# Mutating a minibinder against a phasin family protein

The site on this Rhodospirillales phasin family protein posed a problem of covering a long, mostly helical surface. Its small alanines and glycines, bulkier hydrophobic residues and scattered polar groups all had to be accommodated by two helices of a 63-residue minibinder.

Target sequence: MTDKFAAATKTFEDAVSAAKQNVDGLVKSQQEQFEKASAQILKGFDELTALTKGNVDAVVKSGTIVAKGAEEAGKQVASFTQSSLEKSAATGKALLAVKTIQELVELQSSFAKASFETFVKESAKLQELSLKTAKDAFAPINDRLQVTVETLSKPVAAKAA

Starting binder: SHYTRRTLRMTIGQLERAARELRRILRELREEGAPPEEIIGTRMMIATLEMMIRMLEAQLAAA

In silico complex, binder last:
Amino acid sequence: MTDKFAAATKTFEDAVSAAKQNVDGLVKSQQEQFEKASAQILKGFDELTALTKGNVDAVVKSGTIVAKGAEEAGKQVASFTQSSLEKSAATGKALLAVKTIQELVELQSSFAKASFETFVKESAKLQELSLKTAKDAFAPINDRLQVTVETLSKPVAAKAA
Amino acid sequence: SHYTRRTLRMTIGQLERAARELRRILRELREEGAPPEEIIGTRMMIATLEMMIRMLEAQLAAA
């Protein structure tokens, strides 16, 4: 989280707090006519603030999970690349020692088969990591979607005639 | 009342200034390549301030 994002969060929180204080002053200074409207505004501010903070937190958590998954994927690719380079170098040395056509064909065929099998296995591991990362990143978003749907689906107490 | 309208206008002004500051910060976050979640989070906060302004503007029109 950058210093500028932390400053944006502080600016938002300070502005909402100041606005709530001003509207609360209206509640205390007004008689019957505007007290109810001001109280509804305060309730709306509280609900909007809680919803916003919850959703921002979920997006940040999800982004962190994605960043960690990307780092792990990068480590897996780097490990696979290093191993593949080592195997290619070993095959290259073995090719220099080949004395017969049969040895040449067998070495090249064996390397191609092993390389293909390894690539398929590593691709499957990356796919599994990607699916796990997506599932884990979506969970906090999905939890907030359920909260948002529940909030919007409930009748507002002032709405009930 | 005169006090109610004055307080609402002052409060709207404060929220508008905060929204402008957040839009400036959003521009800076985008220019620095900040993580997408910080961009989206800042936009969510701006949208909330704008909604609060509309709620107060509706009250001011009724005052």

All structures were computed, so every binding effect described is a prediction rather than a measurement. Each candidate was made from, and compared with, the parent sequence, meaning the best design up to that point. All mutations were in the binder.

## Leu22Ile and Gln59Met

The Leu22Ile/Gln59Met variant was no different from the parent sequence in predicted binding. On the first helix, Ile22 kept target Ala8 and Thr11 and added Phe12. On the second, Met59 exchanged target Ile41 for Phe34, Ala37 and Ser38. The rearranged packing brought no evident advantage.

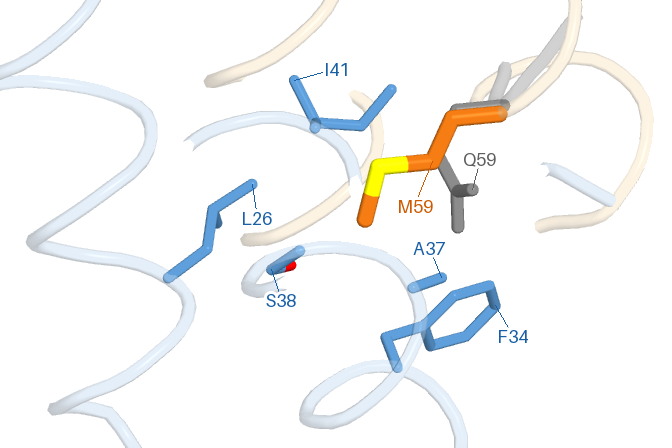
Gln59Met near target Phe34, Ala37, Ser38 and Ile41, with the old side chain gray, the new one orange and target residues blue. Throughout, dashed lines are the polar contacts of just the one model drawn; a bond that most other predictions lack is treated as absent in the text.

## Leu15Trp and Glu38Asn

Leu15Trp with Glu38Asn weakened predicted binding. Leu15 had rested against target Ala15 and Ala19, and Glu38 against target Phe5. The variant could not be placed reliably, so crowding by the larger tryptophan remained only a possible cause.

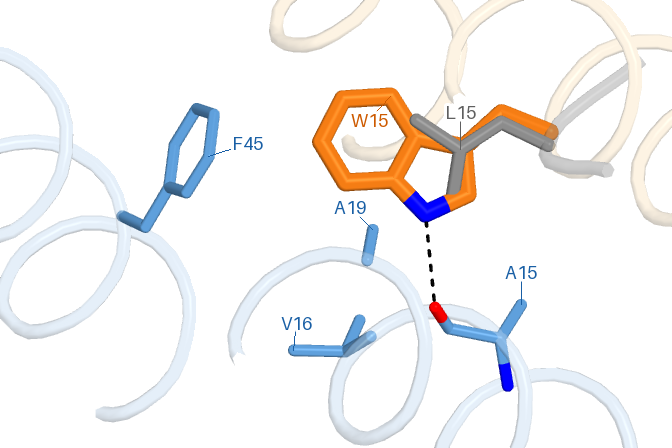
Leu15Trp near target Ala15, Val16 and Ala19.

## Leu29Tyr, Glu38Leu and Met45Asp

The Leu29Tyr/Glu38Leu/Met45Asp variant was dropped, with far poorer predicted binding. Leu29 had grazed target Lys4 and Phe5, Glu38 had met Phe5, and Met45 had covered Ala8, Thr9 and Phe12. No dependable pose emerged. Burying aspartate's charge in that largely nonpolar patch was a plausible, unisolated cause.

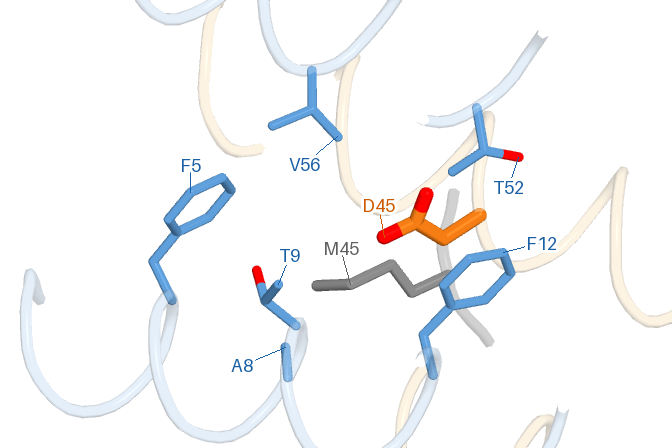
Met45Asp near target Ala8, Thr9 and Phe12.

## Met10Ala

The binder was changed by Met10Ala, with no net effect on predicted binding. Met10 had only brushed target Asn22, and alanine made no lasting contact, suggesting a peripheral position.

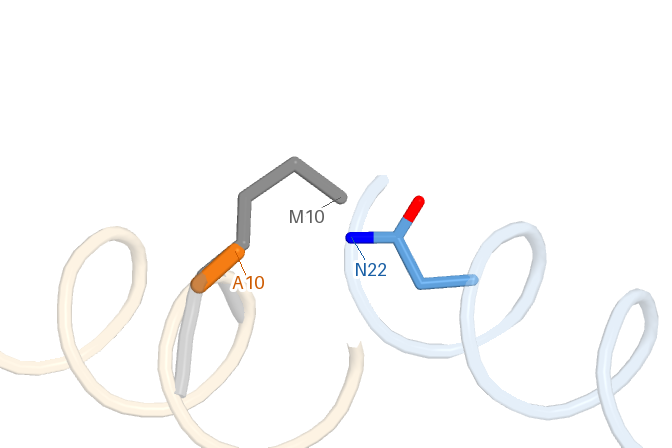
Met10Ala near target Asn22.

## Leu22Asn and Thr48Ser

Incorporating Leu22Asn and Thr48Ser did not appreciably alter predicted affinity. Asn22 retained target Ala8 and Thr11 and hydrogen-bonded to the Ala8 backbone, perhaps offsetting the cost of its polarity. Ser48, like threonine, offered a hydroxyl, and it preserved both the hydrogen bond to target Thr52 and the contact with Phe12.

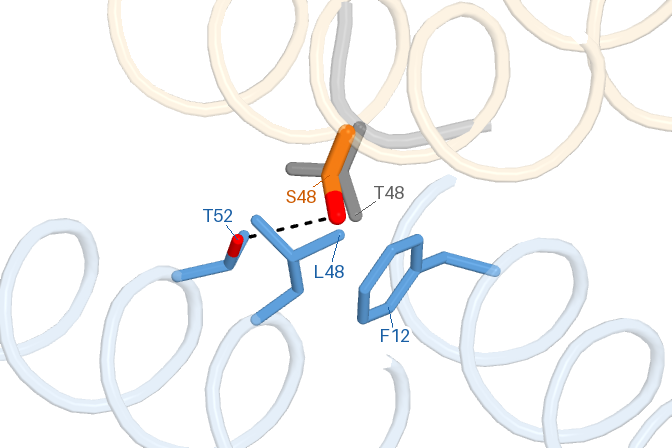
Thr48Ser near target Phe12 and Thr52.

## Leu8Phe, Leu22Trp and Met44Asp

The Leu8Phe/Leu22Trp/Met44Asp variant was predicted to be a much weaker binder than the parent sequence. The original side chains had met target Leu26, Ala8/Thr11 and Asn55/Val56, respectively. With the variant's placement uncertain, added aromatic bulk and a buried charge were both possible explanations.

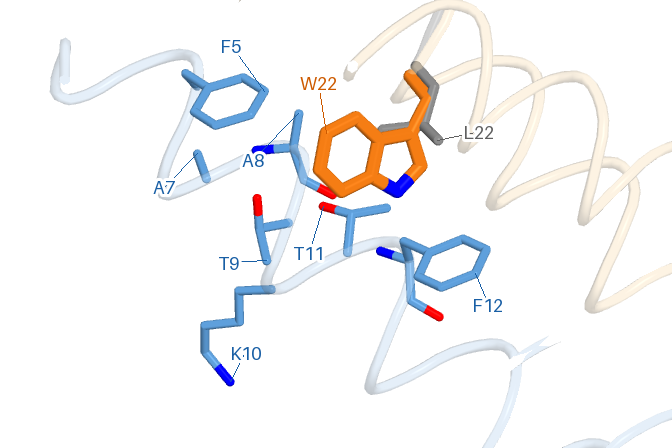
Leu22Trp, overlaid on the parent's pose, near target Ala8, Thr11 and Phe12.

## Thr7Tyr

Thr7Tyr had essentially no effect on predicted binding. Tyrosine kept target Leu26 but lost threonine's contact with Asn22, so this position apparently tolerated a ring without benefiting from it.

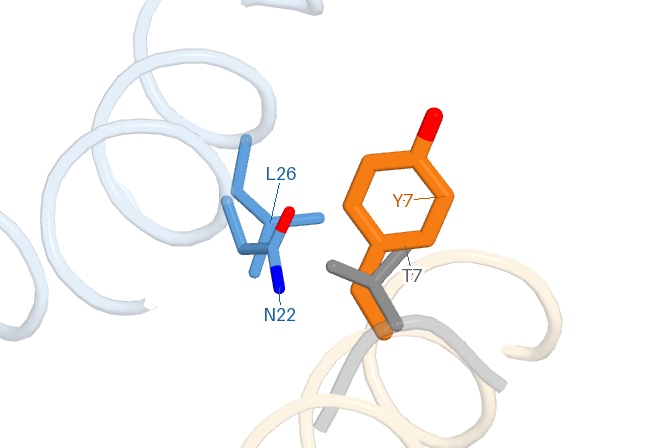
Thr7Tyr near target Asn22 and Leu26.

## Ile25Val, Gly41Asn and Leu49Phe

The Ile25Val/Gly41Asn/Leu49Phe variant was set aside for weaker predicted binding. Ile25 had lain against target Lys4 and Ala8, Leu49 against Phe12, and Gly41 just within reach of Phe5 and Val56. No reliable pose was obtained. Shortening Ile25 could have cost packing, while enlarging the other two could have obstructed it.

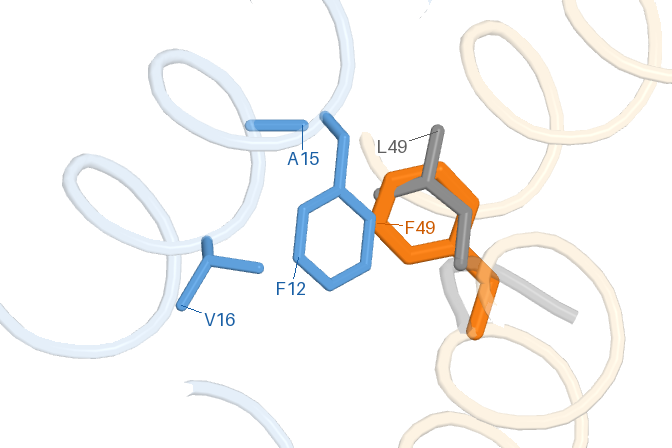
Leu49Phe near target Phe12, Ala15 and Val16.

## Thr4Asn and Gly41Met

The binder received Thr4Asn and Gly41Met, and predicted binding was impaired. Thr4 had contacted target Leu26, but the variant's contacts could not be established. Both candidates that replaced Gly41 had declined, hinting at little room near target Phe5 and Val56, although neither tested it alone.

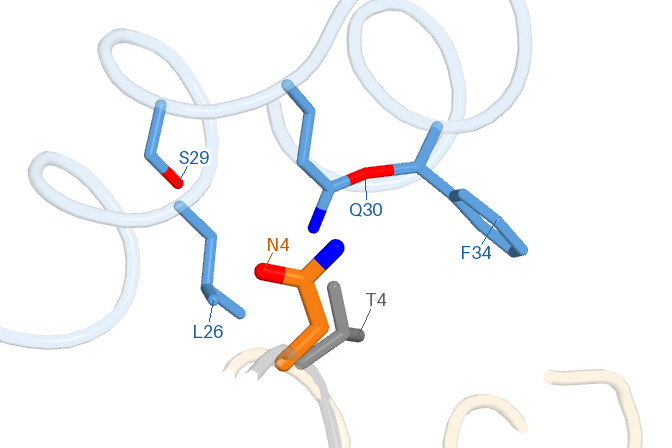
Thr4Asn, overlaid on the parent's pose, near target Leu26, Gln30 and Phe34.

## Glu21Thr

Incorporating Glu21Thr left predicted affinity about the same. Both side chains leaned on target Thr11, suggesting that this contact did not require a negative charge.

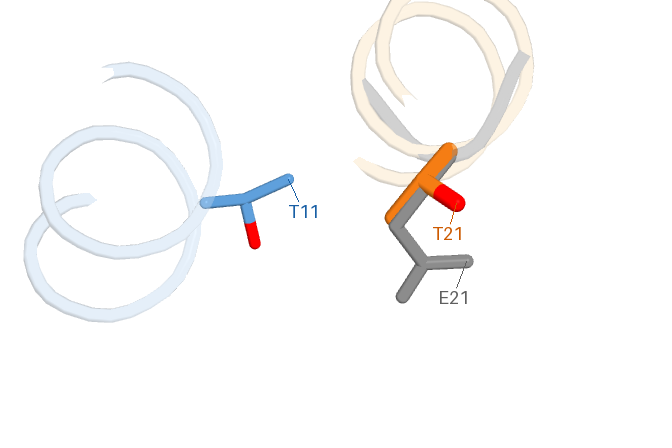
Glu21Thr near target Thr11.

## Gln14Lys, Pro35Ala and Glu38Tyr

The Gln14Lys/Pro35Ala/Glu38Tyr variant matched the parent sequence in predicted binding. Lys14 lost glutamine's hydrogen bond to target Asn22, and Ala35, in the binder's loop, just reached target Met1. Tyr38 kept target Phe5 and added Thr2 and Val60, possibly compensating for the lost bond.

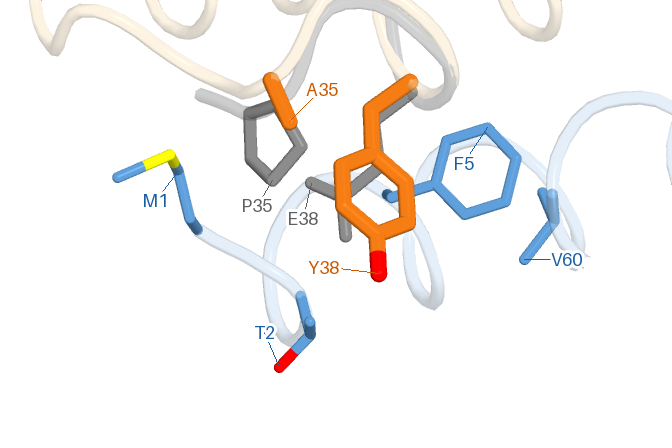
Glu38Tyr and Pro35Ala near target Met1, Thr2, Phe5 and Val60.

## Leu29Val

Leu29Val made little difference to predicted binding. Leucine had skimmed target Lys4 and Phe5, whereas valine settled against Lys4. Either aliphatic residue seemed adequate at this edge.

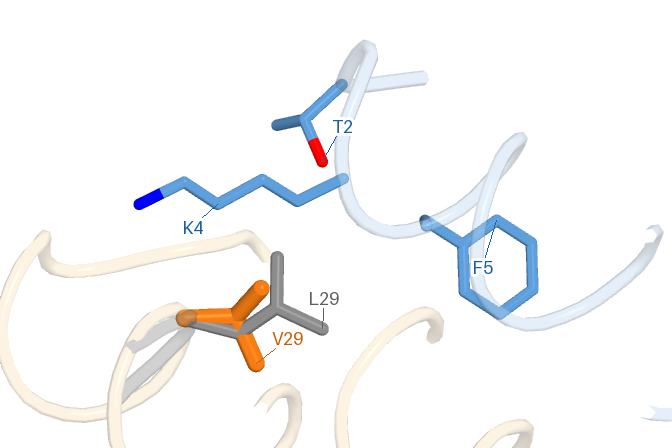
Leu29Val near target Lys4 and Phe5.

## Tyr3Arg, Glu37Leu and Ala63Glu

The Tyr3Arg/Glu37Leu/Ala63Glu variant was discarded, as it was predicted to bind less well. Tyr3 had covered target Leu26, Glu37 had spanned Val59, Val60 and Gly63, and Ala63 had grazed Phe34. The new pose was uncertain, but charges beside target Leu26 and Phe34 may have suited those hydrophobic residues poorly.

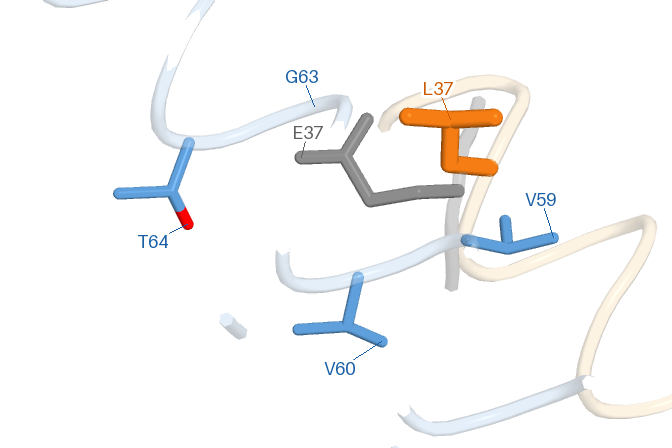
Glu37Leu near target Val59, Val60 and Gly63.

## Met51Arg

The binder was changed by Met51Arg, and predicted binding was enhanced. Both residues, on the second helix, lay against target Leu48, so the contacts did not explain the gain. Arginine's aliphatic stem may have preserved packing while its charged tip remained solvated. This candidate became the parent sequence.

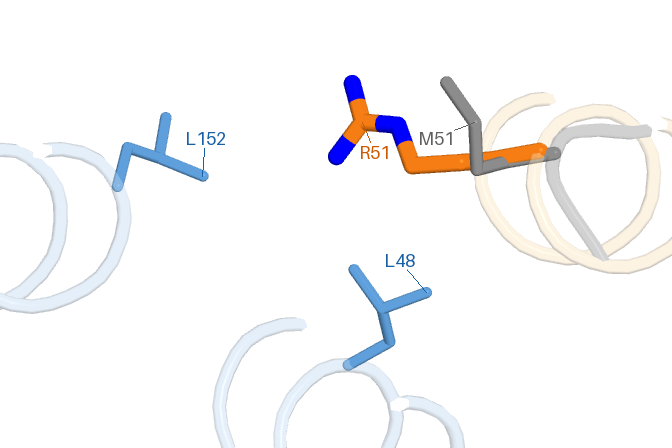
Met51Arg near target Leu48 and Leu152.

## Glu21Arg and Gln59Leu

Incorporating Glu21Arg and Gln59Leu boosted predicted affinity. Arg21 retained target Thr11. Gln59 had met target Phe34 and Ile41 in this parent, whereas Leu59 met only Phe34, and contact with Ile41 passed from binder Leu56 to Met55.

Leucine plausibly suited the aromatic ring better than an amide did. However, methionine there had brought no gain alongside Leu22Ile, and the charge reversal at binder position 21 could also have contributed. Both mutations were carried forward.

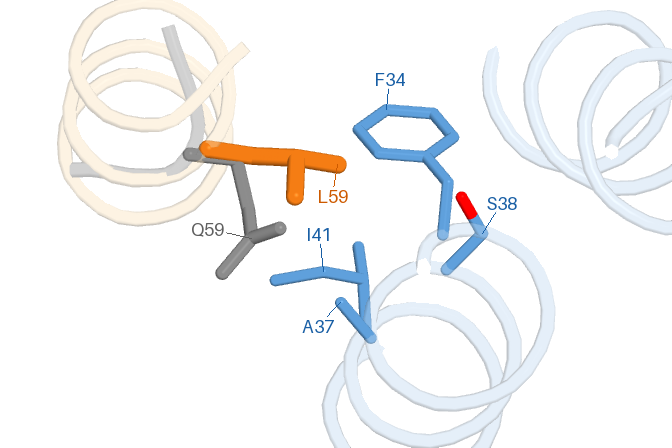
Gln59Leu near target Phe34 and Ile41.

## Met44Glu, Met45Gly and Met55Leu

The Met44Glu/Met45Gly/Met55Leu variant was a far weaker binder than the parent sequence in the prediction. Met44 had covered target Asn55, Val56 and Val59, and Met45 had covered Ala8, Thr9 and Phe12, but their replacements made only glancing contacts. Leu55 kept target Ile41 and Phe45, lost Gly44 and reached Val156 and Ala160. Lost packing at binder positions 44 and 45 was the likeliest explanation, and glycine may also have destabilized the helix.

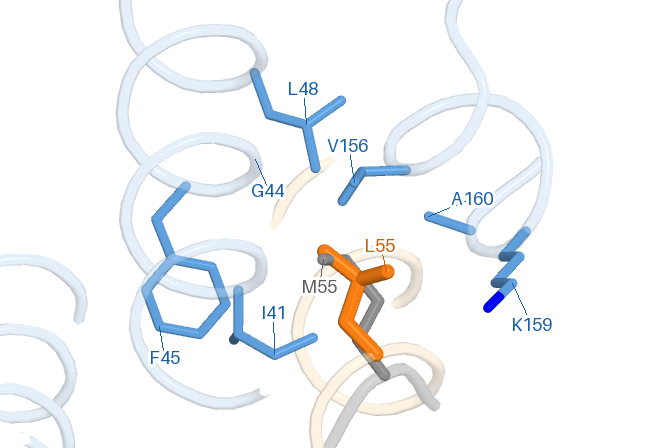
Met55Leu near target Ile41, Phe45, Val156 and Ala160.

## Met10Arg

Met10Arg had no appreciable effect on predicted binding. Like methionine, arginine only skimmed target Asn22, while binder Thr7 gained contact with it. As with alanine, position 10 appeared permissive.

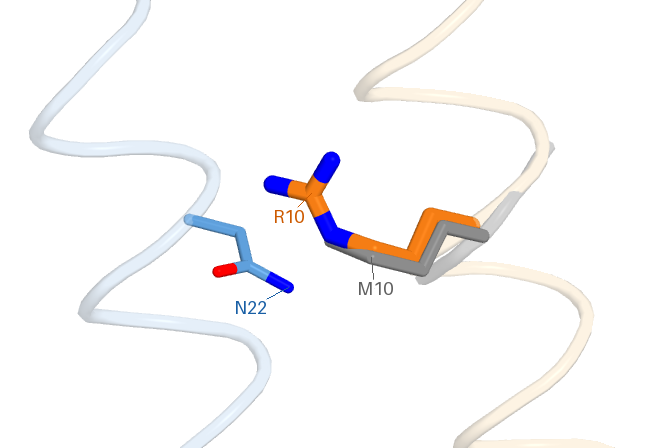
Met10Arg near target Asn22.

## Thr4Val, Met10Arg and Ala58Pro

The Thr4Val/Met10Arg/Ala58Pro variant was kept, with better predicted binding. In this parent, Thr4 had hydrogen-bonded to target Gln30 and touched Phe34. Valine gave up that bond and nestled against target Leu26, Gln31 and Phe34. Arg10 remained marginal, and position 58 had no persistent target contact before or after.

Exchanging a hydroxyl for a methyl group among hydrophobic neighbors offered a reasonable explanation, since Met10Arg alone had been neutral. An effect of proline on helix shape could not be excluded. All three mutations entered the parent sequence.

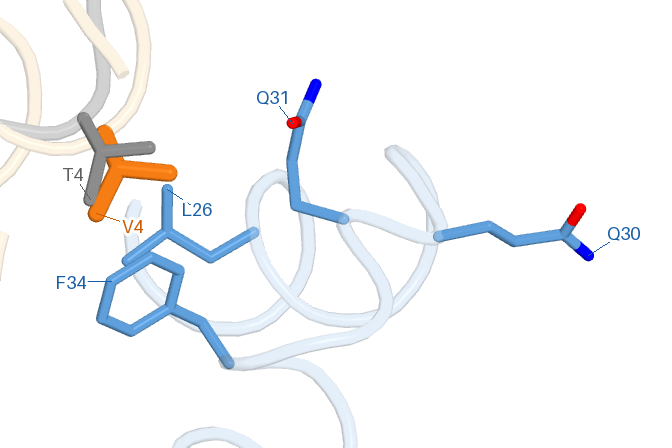
Thr4Val near target Leu26, Gln30, Gln31 and Phe34.

## Thr7Val, Arg51Ala and Ala63Met

The binder received Thr7Val, Arg51Ala and Ala63Met, and predicted binding was severely impaired. Val7 retained target Asn22 and Leu26, and Met63 retained Phe34, but Ala51 scarcely reached target Leu48. Losing the long side chain at position 51 was the leading suspect, consistent with the earlier gain from arginine, though it was not isolated here.

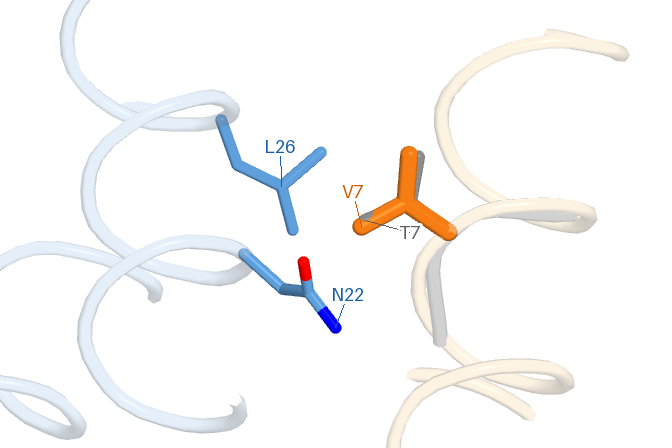
Thr7Val near target Asn22 and Leu26.

## The final design

The best design carried Thr4Val, Met10Arg, Glu21Arg, Met51Arg, Ala58Pro and Gln59Leu. It was predicted to bind far better than the starting binder, and its interface was modeled with confidence.

Final binder: SHYVRRTLRRTIGQLERAARRLRRILRELREEGAPPEEIIGTRMMIATLERMIRMLEPLLAAA

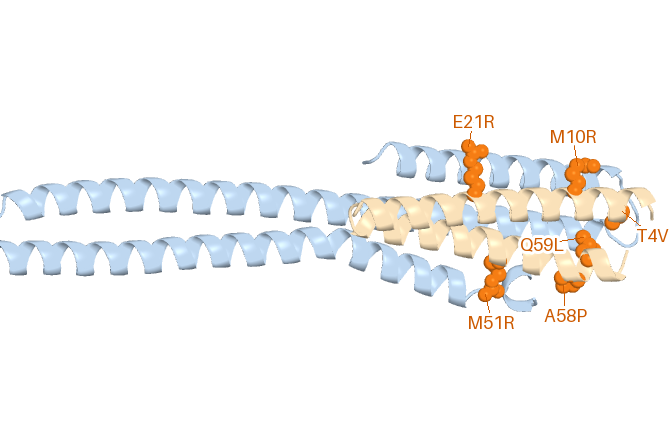
The final complex, with the target pale blue, the binder pale orange and side chains that differ from the start as orange spheres.

## What the predictions favored at this site

The predictions favored a largely aliphatic binder face. Its center comprised Leu15 against target Ala15 and Ala19, Met44 against Asn55 and Val56, and Met45 and Leu49 against Phe12. Binder Met52, Met55 and Leu56 covered target Phe45. Nonpolar residues at binder positions 4 and 59, near target Phe34, accompanied predicted gains, but only Met51Arg, beside target Leu48, improved predicted binding when tested alone.

Among polar contacts, a hydroxyl at binder position 48 paired with target Thr52. Binder Thr11 and Gln14 hydrogen-bonded to target Asn22, and binder Glu28 and Glu32 formed salt bridges with target Lys4, although none of these was tested singly. Binder positions 10, 21 and 29 tolerated variation.

The predictions disfavored candidates with acidic residues at binder position 44, aspartate or glycine at 45, tryptophan at 15 or 22, a side chain in place of Gly41, or alanine at 51. Because each came with other mutations, these remained cautions rather than individually established effects.